# Mutating a minibinder against a DUF1307 protein

The target is a DUF1307 domain-containing protein from Nosocomiicoccus.

Target sequence: MKYIKYVLVLLVTVFLSACNTNSSVFENKVDDNYTMTITVNHSDETLRSVEFEIVSLVPKEQASNFVESTDLNFTKKDYEQLEEFYSELNQFEGVKTKTKVKDAGDNVEVKITGVENVKNGKSIIGNTEKDGTFSDIKEFLTEQGFKEK

Starting binder sequence: MDYEILVEAVRDMLELLQEGFDPDEVIETISEEYAGEDVSPVLDSLREDPESFFRAFQDYIYVQFLRRRR

All structures and binding effects described here are predicted by computer rather than measured in a laboratory.

## Step 1: Ser52Ile + Tyr60Val

Problem: In the binder's fourth helix, Ser52 rests against target Gln62 and Tyr60 against target Leu89. What do two branched, nonpolar replacements do?

Solution: Predicted affinity holds about steady, so the starting design stays. Ile52 adds target Pro59 to its contacts, and Val60 still meets Leu89, which suggests that this contact needs no aromatic ring.

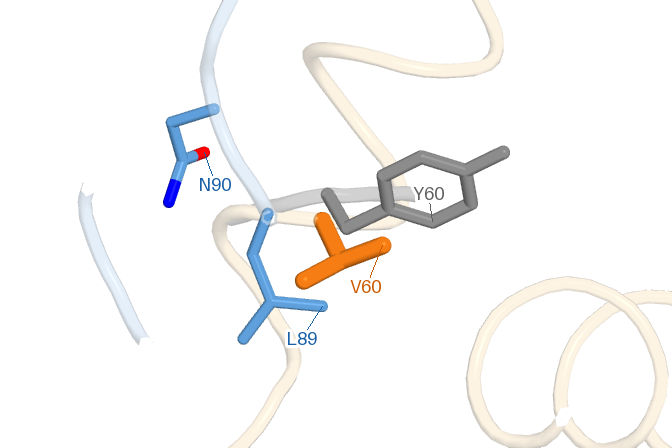
Tyr60Val beside target Leu89 and Asn90, with the old side chain gray, the new one orange and target residues blue. These views use one predicted model apiece and draw its polar contacts as dashes; a bond that most other predictions lack is treated as absent in the text.

## Step 2: Met1Pro + Val63Met

Problem: The binder's terminal Met1 touches target Phe66, and Val63 in helix 4 touches target Phe92. How does this pair of mutations fare?

Solution: There is little change in predicted affinity, and neither is kept. Met63 also reaches target Phe52 and Ile54, while Pro1 gives up Phe66. The gain and loss may cancel.

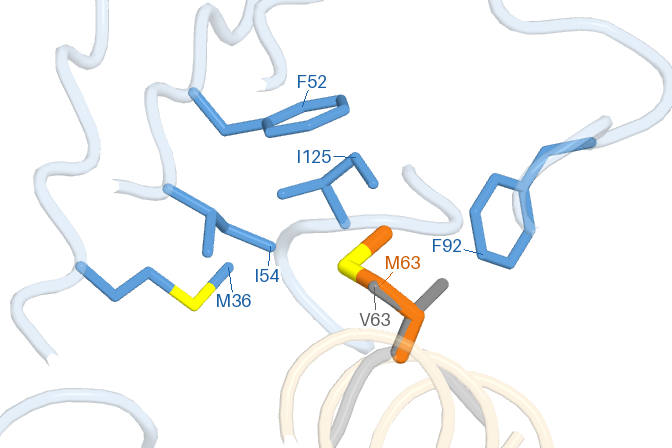
Val63Met among target Phe52, Ile54 and Phe92.

## Step 3: Glu4Ser + Phe53Arg

Problem: Binder Glu4 lies near the like-charged target Glu88, and binder Phe53 grazes target Gln62. Does a less negative binder do better?

Solution: Predicted affinity stays level, and both mutations are dropped. Ser4 removes the like-charge pairing and Arg53 hydrogen-bonds to the backbone of target Leu57. However, the binder shifts and trades other contacts, perhaps offsetting any benefit.

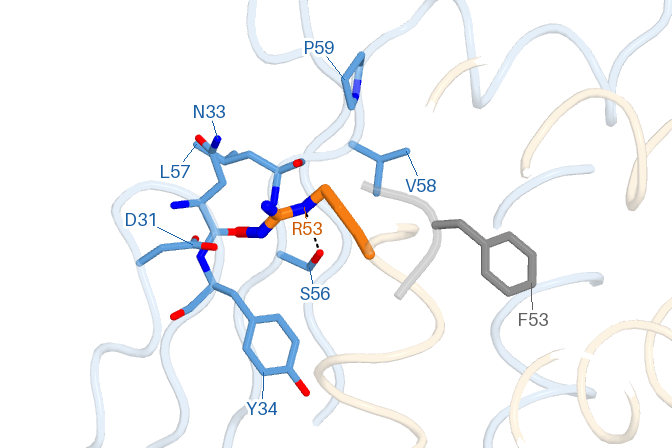
Phe53Arg near target Leu57, Val58 and Pro59, with the old binder overlaid on the new pose.

## Step 4: Glu4Gln + Arg70Lys

Problem: Binder Glu4, near target Glu88, loses its charge, and lysine replaces the terminal Arg70, which brushes target Asn127 and Glu129. What follows?

Solution: The pair leaves predicted affinity about the same and is set aside. Gln4 scarcely meets Glu88, and Lys70 has no lasting partner. As in step 3, repulsion at position 4 seems to cost little.

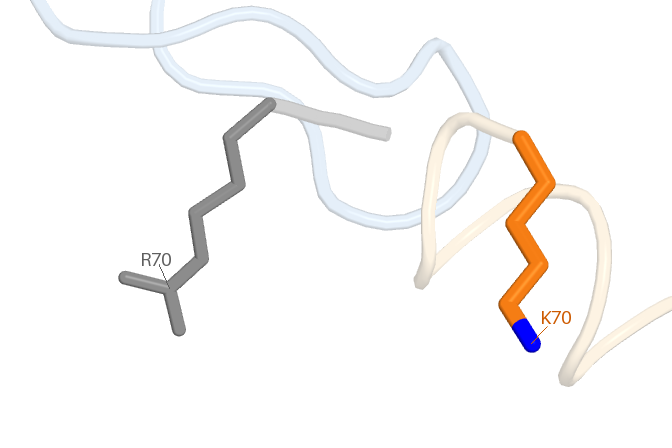
Arg70Lys, with the old binder overlaid on the new pose and no target residue near enough to draw.

## Step 5: Tyr3Phe + Ala56Met

Problem: Tyr3 in binder helix 1 lies against target Glu84 and Phe85 and hydrogen-bonds to the Phe66 backbone. Ala56 in helix 4 contacts target Val58 and Tyr86. What comes of removing the first residue's hydroxyl and lengthening the second?

Solution: Predicted affinity rises, making this the best design so far. Phe3 loses the hydrogen bond but adds target Gln81, while Met56 extends to target Gln62 and Phe66. Fuller nonpolar packing is a likely reason, though neither mutation can be credited alone.

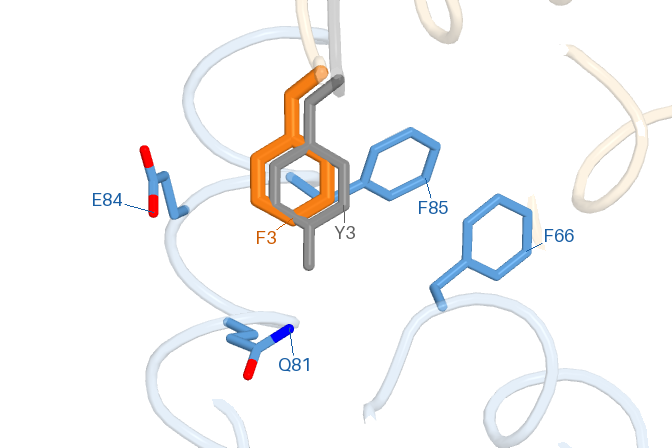
Tyr3Phe with target Phe66, Gln81, Glu84 and Phe85.

## Step 6: Arg11Leu + Asp49Gln

Problem: Arg11 in binder helix 1 hydrogen-bonds to the backbone of target Leu89, and the loop residue Asp49 skims target Gln62. Can uncharged residues stand in?

Solution: Predicted affinity falls, so both are discarded. The new side chains make only faint contact, and binder Ser45 and Ser52 lose interactions with target Gln62. Leucine's side chain cannot donate a hydrogen bond, which may explain part of the loss.

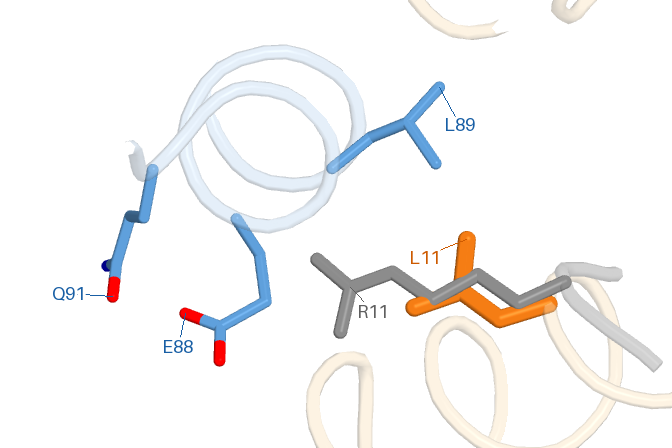
Arg11Leu near target Glu88, Leu89 and Gln91.

## Step 7: Asp44Ser + Ser45Trp

Problem: In binder helix 3, Asp44 grazes target Asn65, while Ser45 hydrogen-bonds to target Gln62 and touches Phe66. What if one shrinks and the other becomes a large ring?

Solution: The result is a fall in predicted affinity, and the step 5 design stays. Ser44 has no stable contact. Trp45 lies against target Val58, Gln62 and Phe66 without serine's hydrogen bonds, and binder Arg11 and Glu48 lose theirs too. The added packing apparently fails to compensate.

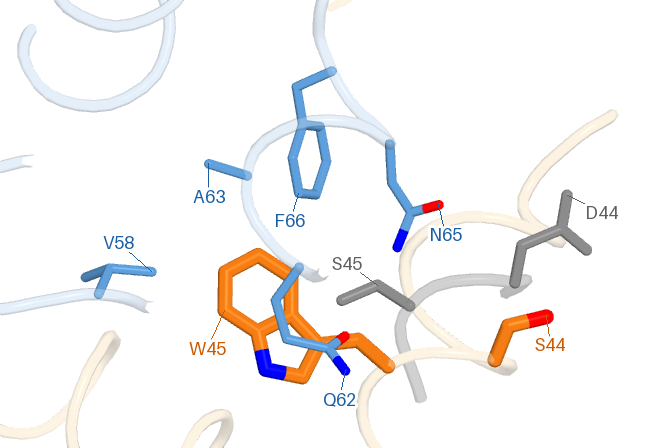
Asp44Ser + Ser45Trp beside target Val58, Gln62, Asn65 and Phe66.

## Step 8: Val42Phe + Gln58Leu

Problem: Val42 in binder helix 3 sits against target Phe66. Gln58 in helix 4 meets target Tyr34 through packing and a backbone hydrogen bond. Does more hydrophobic surface help?

Solution: Predicted affinity falls sharply, and the pair is rejected. The binder cannot be placed reliably, so there are no new contacts to explain the result. Crowding at position 42 is one possibility.

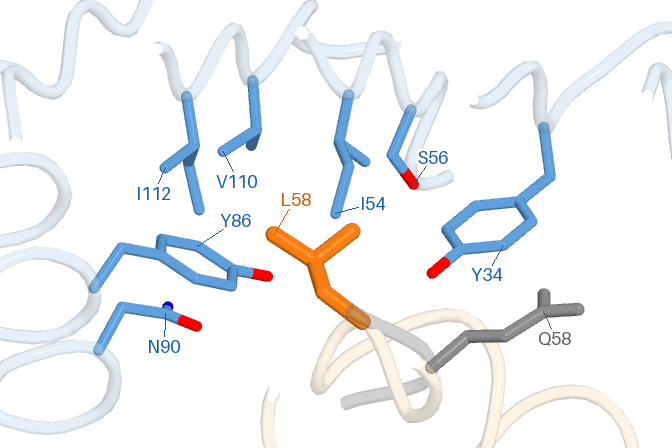
Gln58Leu with target Tyr34, Ile54, Tyr86 and Asn90.

## Step 9: Tyr62Gln + Arg68Thr

Problem: In binder helix 4, Tyr62 hydrogen-bonds to target Asn28 and contacts Tyr34, Met36 and Phe146. Binder Arg68 has no regular partner. How do smaller polar residues fare?

Solution: Predicted affinity rises, and both are carried forward. Binder Gln62 keeps target Tyr34 and Met36, and Thr68 brushes target Asn127. Nearby, binder Val63 gains target Phe52, while binder Leu66 gains Phe146 and a backbone hydrogen bond to Asn127. The pair may let the helix settle more closely.

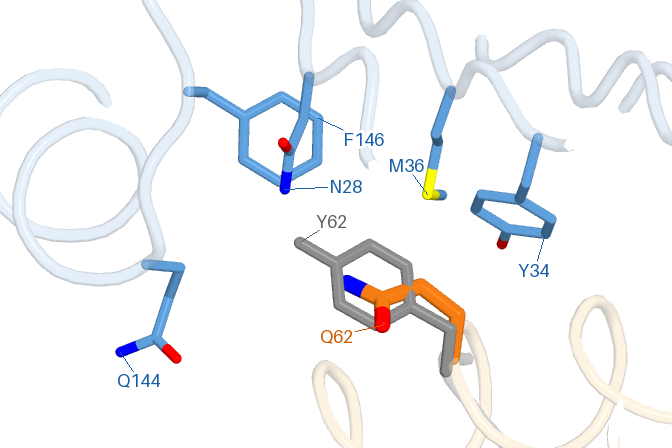
Tyr62Gln among target Asn28, Tyr34, Met36 and Phe146.

## Step 10: Phe3His + Arg55Phe

Problem: Binder Phe3 contacts target Gln81, Glu84 and Phe85. Arg55 in helix 4 touches target Asn33 and Pro59 and hydrogen-bonds to the Leu57 backbone. What do a polar ring at 3 and a nonpolar ring at 55 bring?

Solution: Together they make predicted affinity fall, and neither is kept. His3 retains its neighbors and adds a hydrogen bond to Glu84, but Phe55 only grazes target Val58. The lost arginine contacts are a plausible cause, though not tested separately.

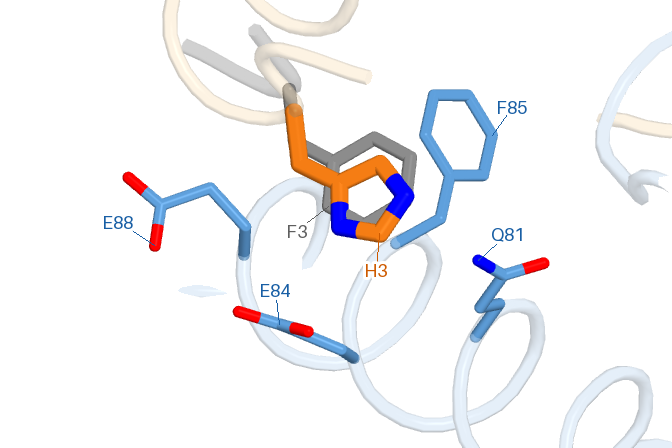
Phe3His beside target Gln81, Glu84 and Phe85.

## Step 11: Gln58Arg + Val63Met

Problem: Binder Gln58 leans on target Tyr34, and binder Val63 on target Phe52 and Phe92. Do longer side chains make a difference?

Solution: Predicted affinity hardly moves, so the step 9 design remains the best so far. Arg58 adds a salt bridge to target Asp31, and Met63 keeps valine's partners. Packing lost at binder Tyr60 and Leu66 may offset the bridge.

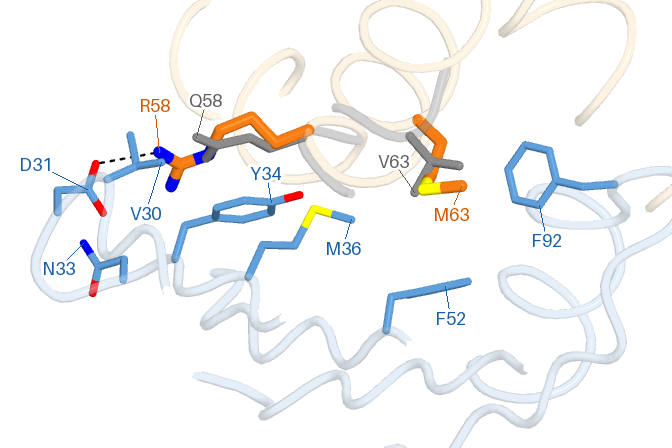
Gln58Arg + Val63Met with target Asp31, Tyr34, Phe52 and Phe92.

## Step 12: Asp59Gly + Val63Met

Problem: Asp59 in binder helix 4 hydrogen-bonds to target Asn90 and lies against Ile54, Tyr86 and Ile112. What if its side chain goes while binder Val63, against target Phe52 and Phe92, lengthens?

Solution: This pair brings a rise in predicted affinity and is kept. Gly59 makes only light contact, Met63 adds target Met36, and binder Gln62 hydrogen-bonds to target Tyr34. Val63Met brings no gain in its earlier pairings, so removing a charge from largely nonpolar surroundings may matter, possibly together with methionine's reach.

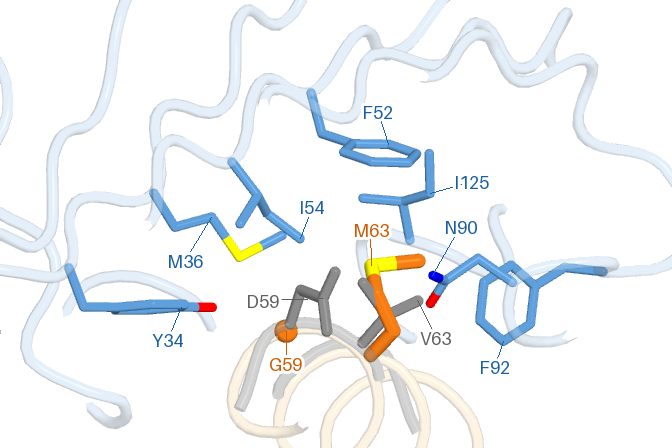
Asp59Gly + Val63Met among target Met36, Phe52, Ile54, Asn90 and Phe92.

## Step 13: Phe3Thr + Arg11Asn

Problem: Binder Phe3 covers target Gln81, Glu84 and Phe85, and binder Arg11 bonds to the backbone of target Leu89. How does helix 1 manage with short polar residues?

Solution: Predicted affinity falls, and both are dropped. Thr3 touches target Phe85 and Glu88 but leaves Gln81 and Glu84, while Asn11 makes no lasting contact. Both are probably too short to replace the old interactions.

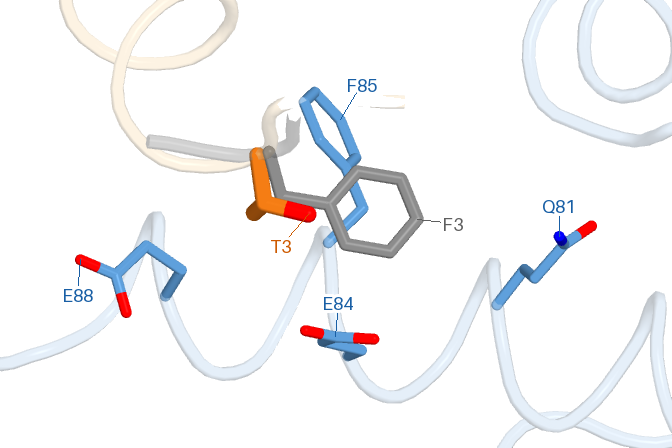
Phe3Thr near target Gln81, Glu84, Phe85 and Glu88.

## Step 14: Val42Arg + Leu66Val

Problem: Binder Val42 touches target Phe66. Binder Leu66 contacts target Met36, Phe140 and Gln144, with a backbone hydrogen bond to Asn127. What does enlarging the first and shortening the second do?

Solution: Predicted affinity falls steeply, leaving the step 12 design in place. Arg42 hydrogen-bonds to the target backbone at Ser64, Asn65 and Val67, but it and binder Pro41 lose target Phe66. Val66 loses Met36 and Asn127. The new polar bonds seem a poor trade for nonpolar packing.

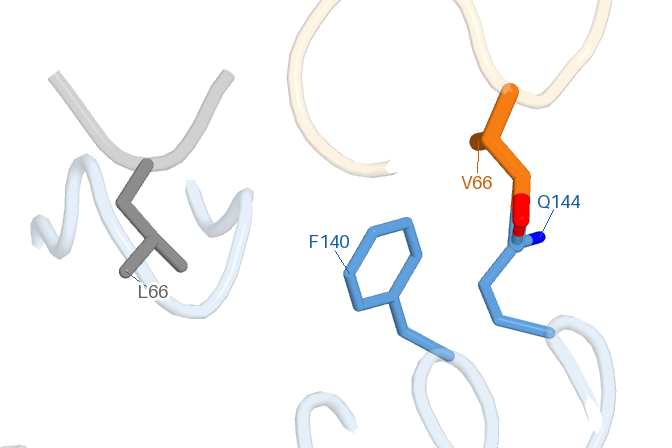
Leu66Val near target Phe140 and Gln144, with the old binder overlaid on the new pose.

## Step 15: Val7Ala + Gln58Arg

Problem: Val7 in binder helix 1 meets target Phe85, Glu88 and Leu89, and binder Gln58 meets target Tyr34. What happens when one is trimmed and the other gains a charge?

Solution: Predicted affinity rises, and both join the best design so far. Arg58 again forms a salt bridge with target Asp31. Ala7 gives up Phe85, but binder Leu6 and Val10 now reach it, and Val10 also meets Leu89. Alanine may let the helix sit closer, although the bridge could contribute too.

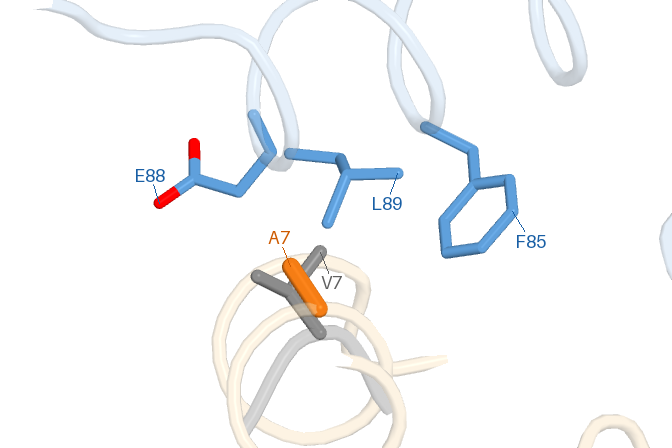
Val7Ala beside target Phe85, Glu88 and Leu89.

## Step 16: Val42Ala + Glu48Gln

Problem: In binder helix 3, Val42 contacts target Phe66 and Glu48 hydrogen-bonds to target Asn65. Do valine's size and glutamate's charge matter?

Solution: Predicted affinity is essentially unchanged, and the pair is not kept. Ala42 only brushes Phe66, which binder Leu6 now contacts, perhaps compensating. Gln48 keeps the Asn65 bond and adds one to the backbone of target Glu61, so the charge appears dispensable.

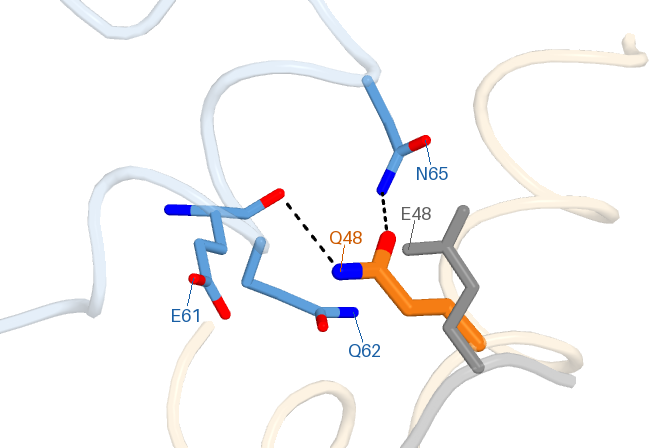
Glu48Gln with target Glu61, Gln62 and Asn65.

## The final design

The best design overall comes from step 15, with predicted affinity far above the start and a confidently modelled interface. It carries Tyr3Phe + Val7Ala + Ala56Met + Gln58Arg + Asp59Gly + Tyr62Gln + Val63Met + Arg68Thr.

Final binder sequence: MDFEILAEAVRDMLELLQEGFDPDEVIETISEEYAGEDVSPVLDSLREDPESFFRMFRGYIQMQFLRTRR

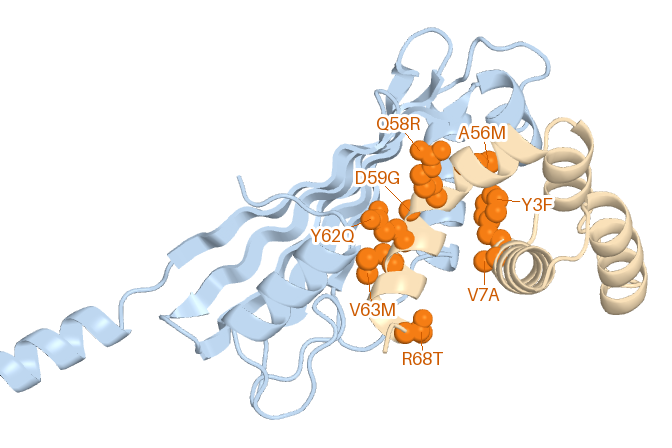
The final complex, with the target pale blue, the binder pale orange and side chains that differ from the start as orange spheres.

## What this target wants

The predictions favor nonpolar packing flanked by hydrogen bonds, though paired mutations leave each position's share uncertain. Along the target helix bearing Phe85 and Leu89, they favor phenylalanine at binder position 3, a small residue at 7 and an arginine at 11 that reaches the backbone.

In binder helix 4, they favor methionines at 56 and 63 and leucine at 66 against the target's aromatic residues, with tiny, uncharged glycine at 59 and glutamine at 62. Arginines at 55 and 58 supply polar links to target Leu57 and Asp31, respectively. In helix 3, a compact nonpolar residue at 42 and a hydrogen-bonding serine at 45 suit the surface around target Gln62 and Phe66.

The changes to avoid are those that accompany falls in predicted affinity: bulk at binder positions 42 or 45, histidine or threonine at 3, leucine at 58, valine at 66, and loss of the arginines at 11 or 55.